Designing a nanobody against the putative mRNA interferase YoeB

The target is the putative mRNA interferase YoeB from Cruoricaptor ignavus: MGQYFIEYSKRAAKDLKSLSTSSSPAIKKKIENLLEELENHPRKGIGSPERLKYYNGEIYSRTINKKDRLVYEILESEKVIIVVQFLGHYDDK

The starting nanobody, numbered sequentially along its chain, is: QVQLVESGGGLVQPGRSLRLSCAASGYDIEYKRMAWYRQAPGKQRELVASITPFGTPSYADSVKGRFTISRDNGKNTVYLQMNSLKPEDTAVYYCNVVGNRYWGQGTQVTVSS

A model of the two together, with the target as the first chain:
Amino acid sequence: MGQYFIEYSKRAAKDLKSLSTSSSPAIKKKIENLLEELENHPRKGIGSPERLKYYNGEIYSRTINKKDRLVYEILESEKVIIVVQFLGHYDDK
Amino acid sequence: QVQLVESGGGLVQPGRSLRLSCAASGYDIEYKRMAWYRQAPGKQRELVASITPFGTPSYADSVKGRFTISRDNGKNTVYLQMNSLKPEDTAVYYCNVVGNRYWGQGTQVTVSS
């Protein structure tokens, strides 16, 4: 079984804290489901996973809502997922 | 290095309660999905309860209604309140970040007459 350890960038931690206080129960539930999928099968599942080929590393994007995307990097050899962001579109930072 | 230290175990009679604590050092658990696991002699380690970064708990069927997982991010600590303890709850209890492969020593819970 693939069991991945999730790390958060400073941006992702800030986004998650903002979502914790301001987002609807439905959005929170989708984020919880997305994170659980990253722990177990980070390359497939809900939110239309899309490989972002323009960047170095194995980076995916998944839809949270119309304006927000979960962006994360898979460090397969370490079995680590680095979540880059939850809010907005990925623009390299 | 991630360090998780479990405490609060002991020997208790059936029907009694214990509260386990899991203190983290070396990193912030606020954004992590945290879990309690247990391992009885001769058995595989099993998930007992988990709690999301948003505070949503989940429980194994065998403990649902009796155990409560909670977190205090200000203390960087996770708890497991265990009520109505049964002999089958006897195990070493471990706390971990979901997906982390390194385990602490755990805390022994023994439920016996």
């Amino acid at each position: 079984m693939g069991q991945y350890f999730i790390e958060y960038s400073k941006r992702a931690a800030k986004d998650l804290k903002s979502l914790s206080t301001s987002s609807s129960p439905a959005i929170k539930k989708k984020i919880e489901n997305l994170l659980e999928e990253l722990e177990n099968h980070p390359r497939k599942g809900i939110g239309s996973p899309e490989r972002l080929k323009y960047y170095n590393g194995e980076i995916y994007s998944r839809t949270i809502n119309k304006k927000d995307r979960l962006v994360y990097e898979i460090l397969e050899s370490e079995k680590v997922i680095i979540v880059v962001q939850f809010l907005g579109h990925y623009d390299d930072k | 290095q991630v360090q998780l230290v479990e405490s609060g175990g002991g020997l208790v009679q059936p029907g009694r309660s214990l509260r386990l604590s899991c203190a983290a050092s070396g990193y912030d658990i606020e954004y992590k999905r945290m879990a309690w696991y247990r391992q009885a002699p001769g058995k595989q380690r099993e998930l007992v309860a988990s709690i999301t970064p948003f505070g949503t708990p989940s429980y194994a069927d065998s403990v649902k209604g009796r155990f409560t997982i909670s977190r205090d991010n200000g203390k960087n600590t996770v708890y497991l309140q265990m009520n109505s303890l049964k002999p089958e709850d006897t195990a070493v209890y471990y706390c971990n970040v979901v997906g982390n492969r390194y385990w602490g020593q755990g805390t022994q819970v023994t439920v016996s007459s």

All structures and changes in binding described here are computed predictions, and none has been confirmed by measurement.

1. What does V97Y do in CDR3, where the binder's Val97 rests against the target's Phe5? It is predicted to destabilize the complex severely, and the starting design remains the baseline. No reliable binding arrangement emerges, perhaps because there is too little room for a tyrosine ring.

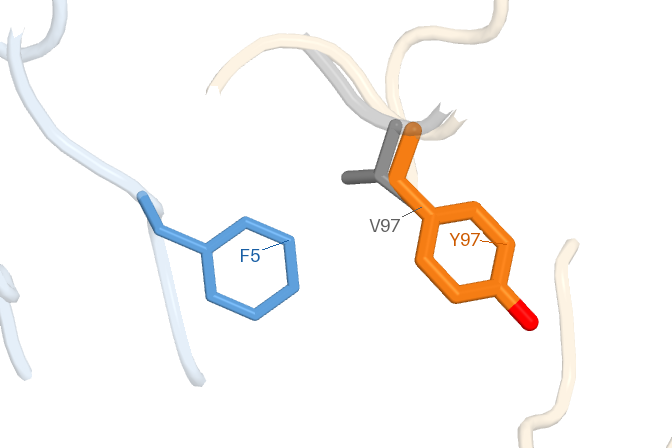
V97Y beside the target's Phe5, with the old side chain gray, the new one orange and target residues blue. These views use one predicted model apiece and draw its polar contacts as dashes; some don't hold up in repeat predictions, and the text doesn't count them.

2. Nearby, the binder's Gly99 only grazes the target's Gln3, Tyr4 and Phe5, so what comes of G99S? The predicted effect is positive, and this becomes the baseline. Serine lies against Phe5, possibly steadying a flexible loop. Contacts in CDR1 and CDR2 also shift, so the cause may not be purely local.

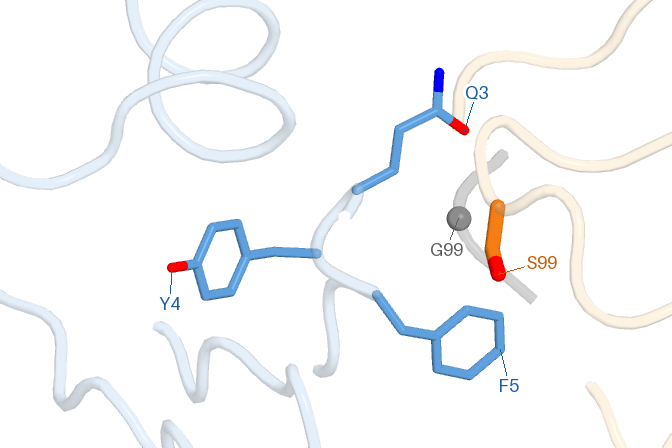
G99S with the target's Gln3, Tyr4 and Phe5.

3. How do Y31F, K32Q, P53L and Y102F fare together? In CDR1, Tyr31 hydrogen-bonds through its backbone to the target's Tyr8 and touches Leu16, Lys17 and Ser20, while Lys32 pairs with the target's Glu7 and touches Tyr8. In CDR2, Pro53 meets the target's Glu32 and Leu35, and the binder's Tyr102 meets Phe5. The set is predicted to stabilize the complex, and all four carry forward. Phe31 keeps the backbone bond and covers Tyr8, Ala13, Leu16 and Lys17. Gln32 gives up the salt bridge, touching Phe5 and bonding to the target's Ile6 backbone. Leu53 spans Leu16 and Leu35, and Phe102 stays on Phe5. Better nonpolar packing may contribute, but no single replacement can be credited.

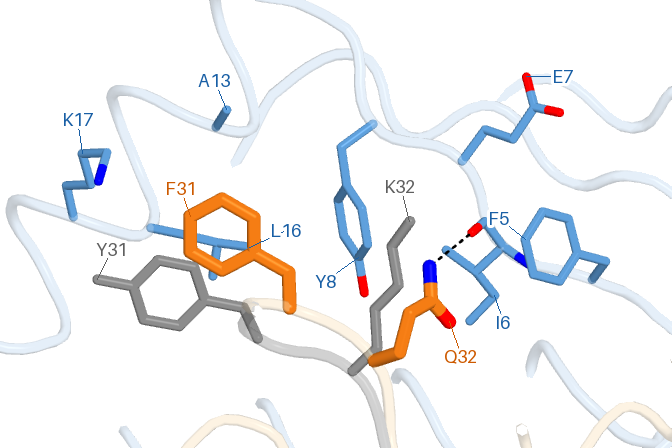
Y31F and K32Q with the target's Phe5, Ile6, Glu7, Tyr8, Ala13, Leu16 and Lys17.

4. What follows from F54R, given that this CDR2 ring sits among the target's Ser20, Lys28, Ile31 and Glu32? The predicted effect is strongly negative, and Phe54 stays. The variant has no dependable docked structure. Despite the acid nearby, a flexible, charged arginine probably cannot substitute for a flat, nonpolar ring.

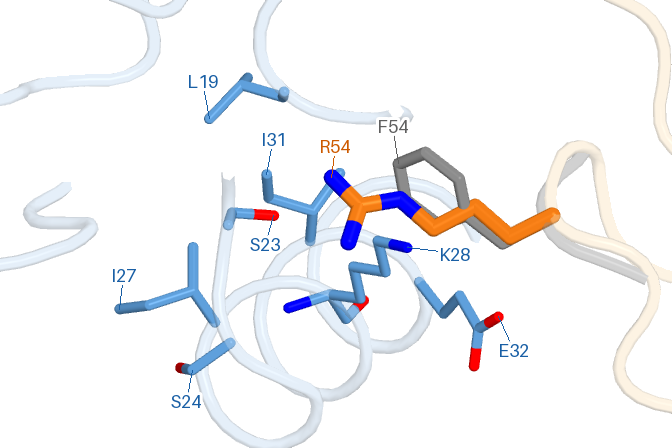
F54R laid onto the earlier design's pose, near target residues including Lys28, Ile31 and Glu32.

5. Does D28S matter, when Asp28 in CDR1 has no lasting contact with the target? Predicted stability is essentially unchanged, so the baseline stands. Serine makes no lasting contact either, suggesting that this position lies outside the interface.

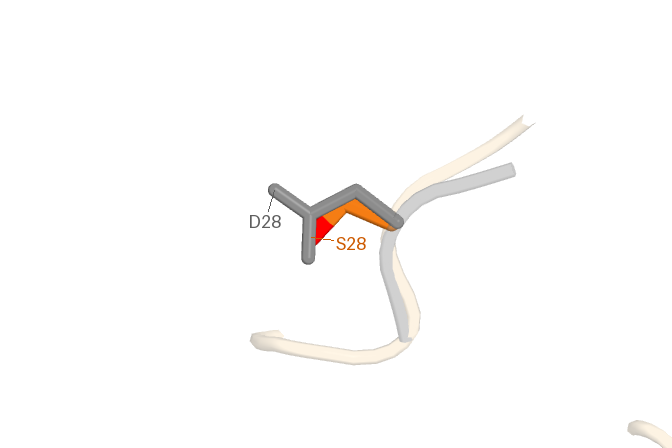
D28S, with no target residue close enough to be drawn.

6. And N100D, at a CDR3 asparagine that leans on the target's Met1? The predicted effect is neutral, and Asn100 is retained. Aspartate just brushes Met1 and Gly2, so the contact with this end of the target seems to count for little.

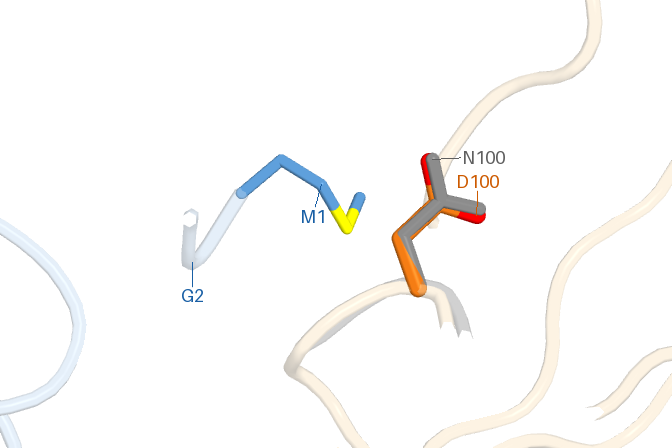
N100D with the target's Met1 and Gly2.

7. Thr56 in CDR2 hydrogen-bonds to the target's Glu32, so where does T56G lead? It is predicted to destabilize the complex and is set aside. Glycine scarcely reaches the glutamate and has no hydroxyl to offer, which likely explains the loss.

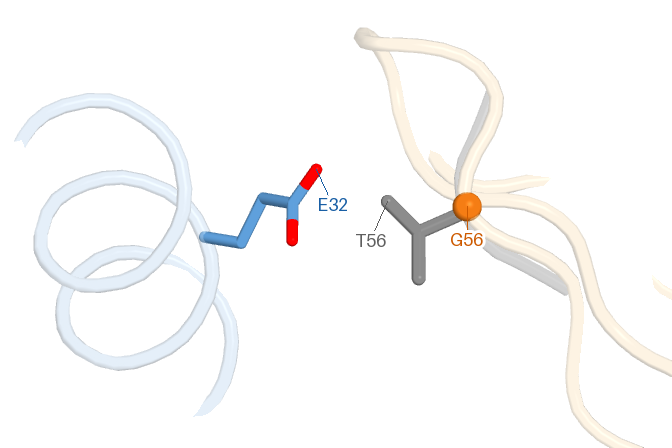
T56G with the target's Glu32.

8. What about F31Y, restoring a hydroxyl to the binder ring that covers the target's Tyr8, Ala13, Leu16 and Lys17? No appreciable change is predicted, and Phe31 stays. Tyrosine keeps the backbone bond to Tyr8 and the packing, except on Lys17. The gain in step 3 therefore probably owes more to the other replacements.

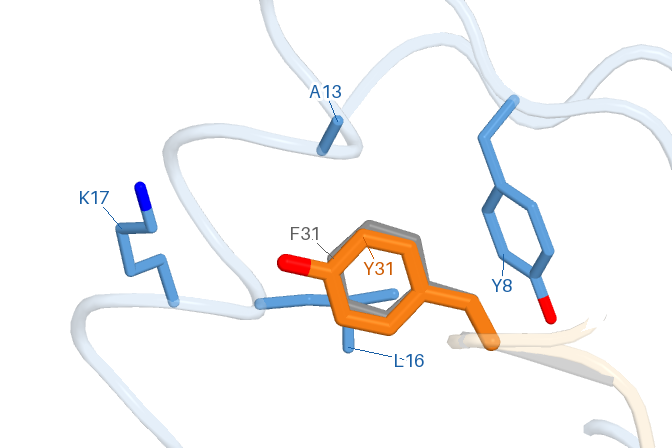
F31Y with the target's Tyr8, Ala13, Leu16 and Lys17.

9. What is the effect of E30D, where Glu30 in CDR1 only skims the target's Lys17 in this baseline? The prediction is negative, so glutamate remains. Aspartate holds no steady contact. So faint an original contact explains little, but Glu30 forms a salt bridge with Lys17 in the starting model, and a shorter acid may not reach.

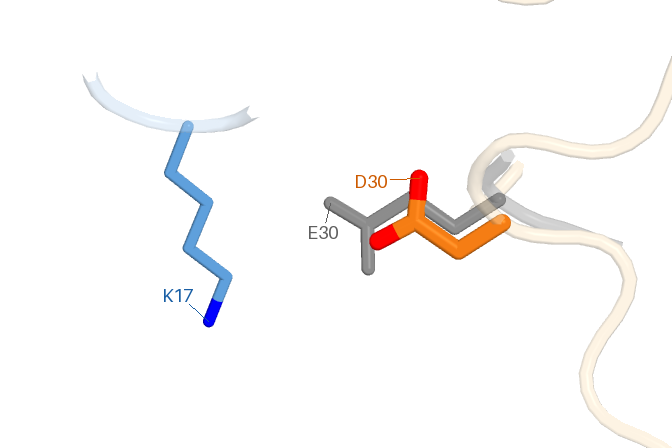
E30D with the target's Lys17.

10. The binder's Gln32 touches the target's Phe5 and bonds to the Ile6 backbone, so how does Q32A do? It is predicted to destabilize the complex greatly and is dropped. Alanine loses both contacts, and the binder's Arg33 loses a salt bridge to the target's Glu36. The binder's Tyr27 now bonds to Ile6, apparently without making up for a long polar side chain at position 32.

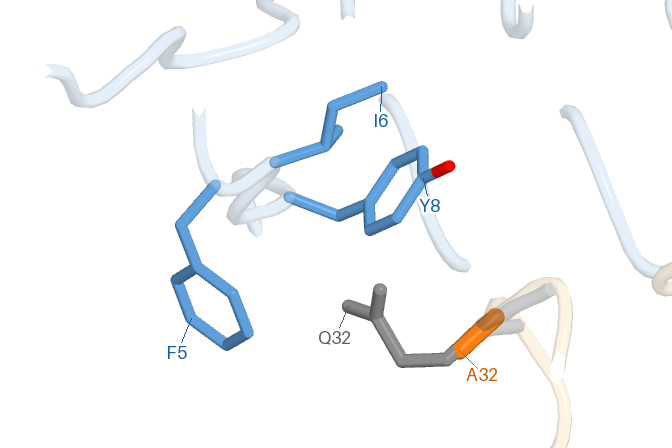
Q32A with the target's Phe5, Ile6 and Tyr8.

11. What happens with T52S, which removes a methyl from a CDR2 residue that both touches and hydrogen-bonds to the target's Glu32? The predicted effect is negative, and Thr52 is kept. Serine preserves both interactions, so local contacts do not explain this. Contacts disappear elsewhere, including the binder's Phe31 with the target's Ala13, hinting that threonine helps position the binder.

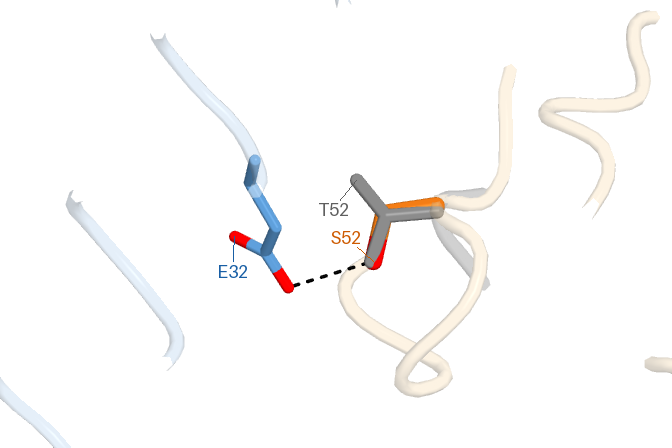
T52S with the target's Glu32.

12. How does F54V perform where the binder's ring lies against the target's Ser20, Lys28, Ile31 and Glu32? A large destabilization is predicted, leaving the baseline as it is. No trustworthy arrangement is found. Valine is nonpolar but small, so together with arginine it suggests that this site needs both bulk and nonpolar character.

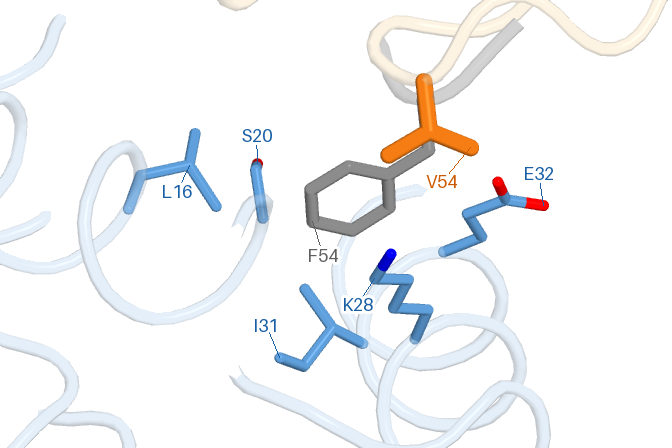
F54V with the target's Leu16, Ser20, Lys28, Ile31 and Glu32.

13. Back in CDR3, what does S99N bring to the serine resting on the target's Phe5? It is predicted to stabilize the complex and becomes the baseline. Asparagine lies against the target's Gln3 and Tyr4 and hydrogen-bonds to the Tyr4 backbone, while the binder's Asn100 now meets Phe5. The longer amide plausibly reaches a partner that glycine and serine cannot.

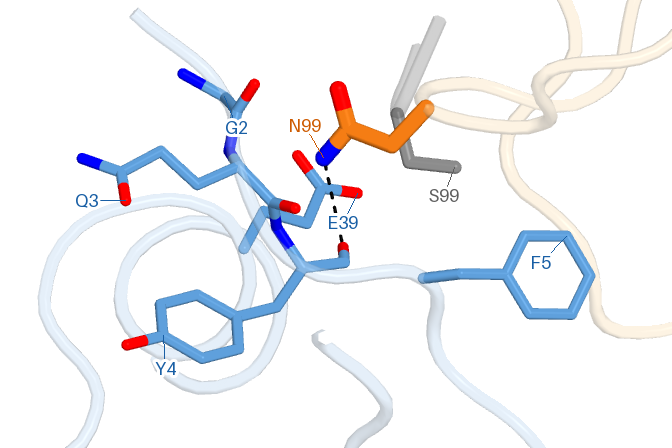
S99N with the target's Gly2, Gln3, Tyr4, Phe5 and Glu39.

14. With Asn99 present, what does F31Y do at the binder ring covering the target's Tyr8, Ala13, Leu16 and Lys17? The predicted effect is again neutral, and Phe31 remains. Tyrosine keeps all these contacts and the backbone bond, so its hydroxyl appears to be incidental.

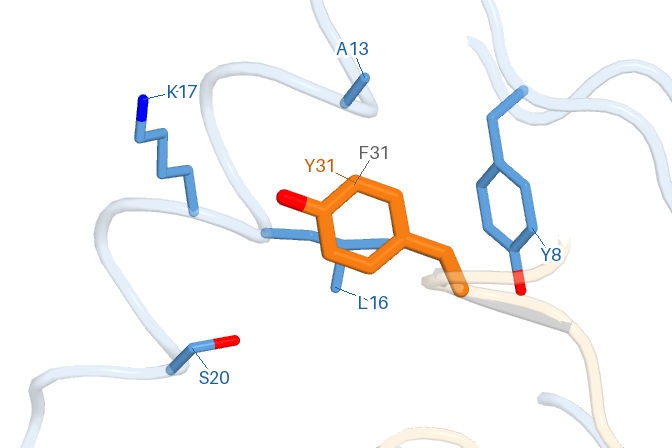
F31Y with the target's Tyr8, Ala13, Leu16, Lys17 and Ser20.

15. What results from combining E30G, F31L, L53P and N100K? Here the binder's Glu30 forms a salt bridge with the target's Lys17, Phe31 covers the patch from Tyr8 to Lys17, Leu53 spans Leu16 and Leu35, and Asn100 meets Phe5. The predicted effect is strongly negative, and none is kept. Gly30 loses the salt bridge, Leu31 loses Lys17 and Pro53 loses Leu35, while Lys100 still touches Phe5. These losses may add up, but their shares cannot be separated.

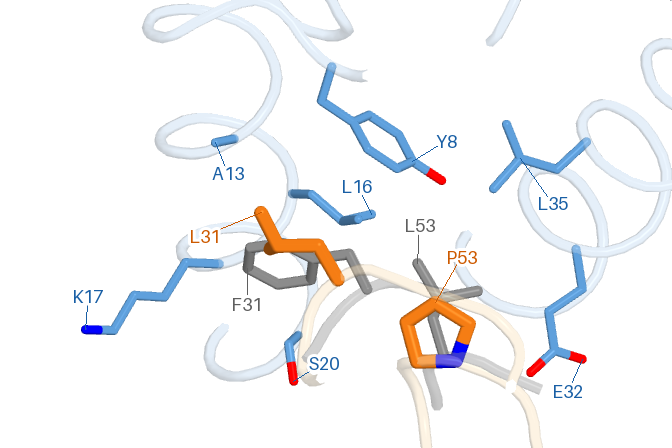
F31L and L53P with target residues including Tyr8, Leu16, Lys17 and Leu35.

16. What of V97A, shrinking the binder's valine against the target's Phe5? Predicted stability hardly changes, and Val97 stays. Alanine makes only glancing contact, but the binder's Gln32 and Asn99 now touch Phe5, possibly compensating. Compared with tyrosine, this suggests that the position tolerates less bulk more readily than more.

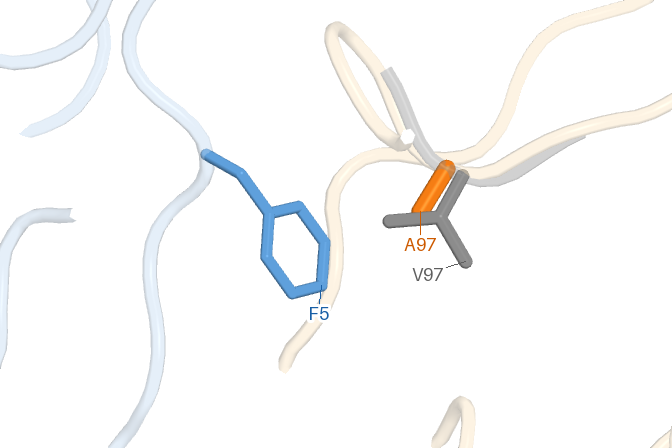
V97A with the target's Phe5.

The best design is the baseline from step 13, carrying Y31F, K32Q, P53L, G99N and Y102F. It is predicted to form a much more stable complex than the start, with a confidently modelled interface.

Its sequence is: QVQLVESGGGLVQPGRSLRLSCAASGYDIEFQRMAWYRQAPGKQRELVASITLFGTPSYADSVKGRFTISRDNGKNTVYLQMNSLKPEDTAVYYCNVVNNRFWGQGTQVTVSS

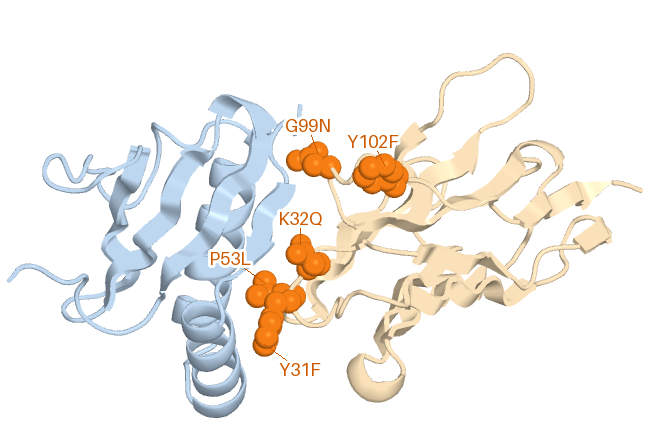
The whole final complex, with the target pale blue, the binder pale orange and side chains that differ from the start as orange spheres.

What, then, does this target want? Against its helices, the predictions favor phenylalanine at binder position 54 and either phenylalanine or tyrosine at 31. Leucine at 53 bridges the target's Leu16 and Leu35, though it was never tested alone. They favor threonines at 52 and 56 for the target's Glu32, and glutamate at 30 for its Lys17. The binder's Arg33 pairs with the target's Glu39 but was never varied.

Along the target's N-terminal stretch, the predictions favor amides that reach the backbone: the binder's Gln32 for Ile6 and Asn99 for Tyr4. Position 97 suits a small nonpolar side chain beside Phe5, while 28 and 100 appear more forgiving. They argue against tyrosine at 97, arginine or valine at 54, and shortening the side chains at 30, 32, 52 or 56.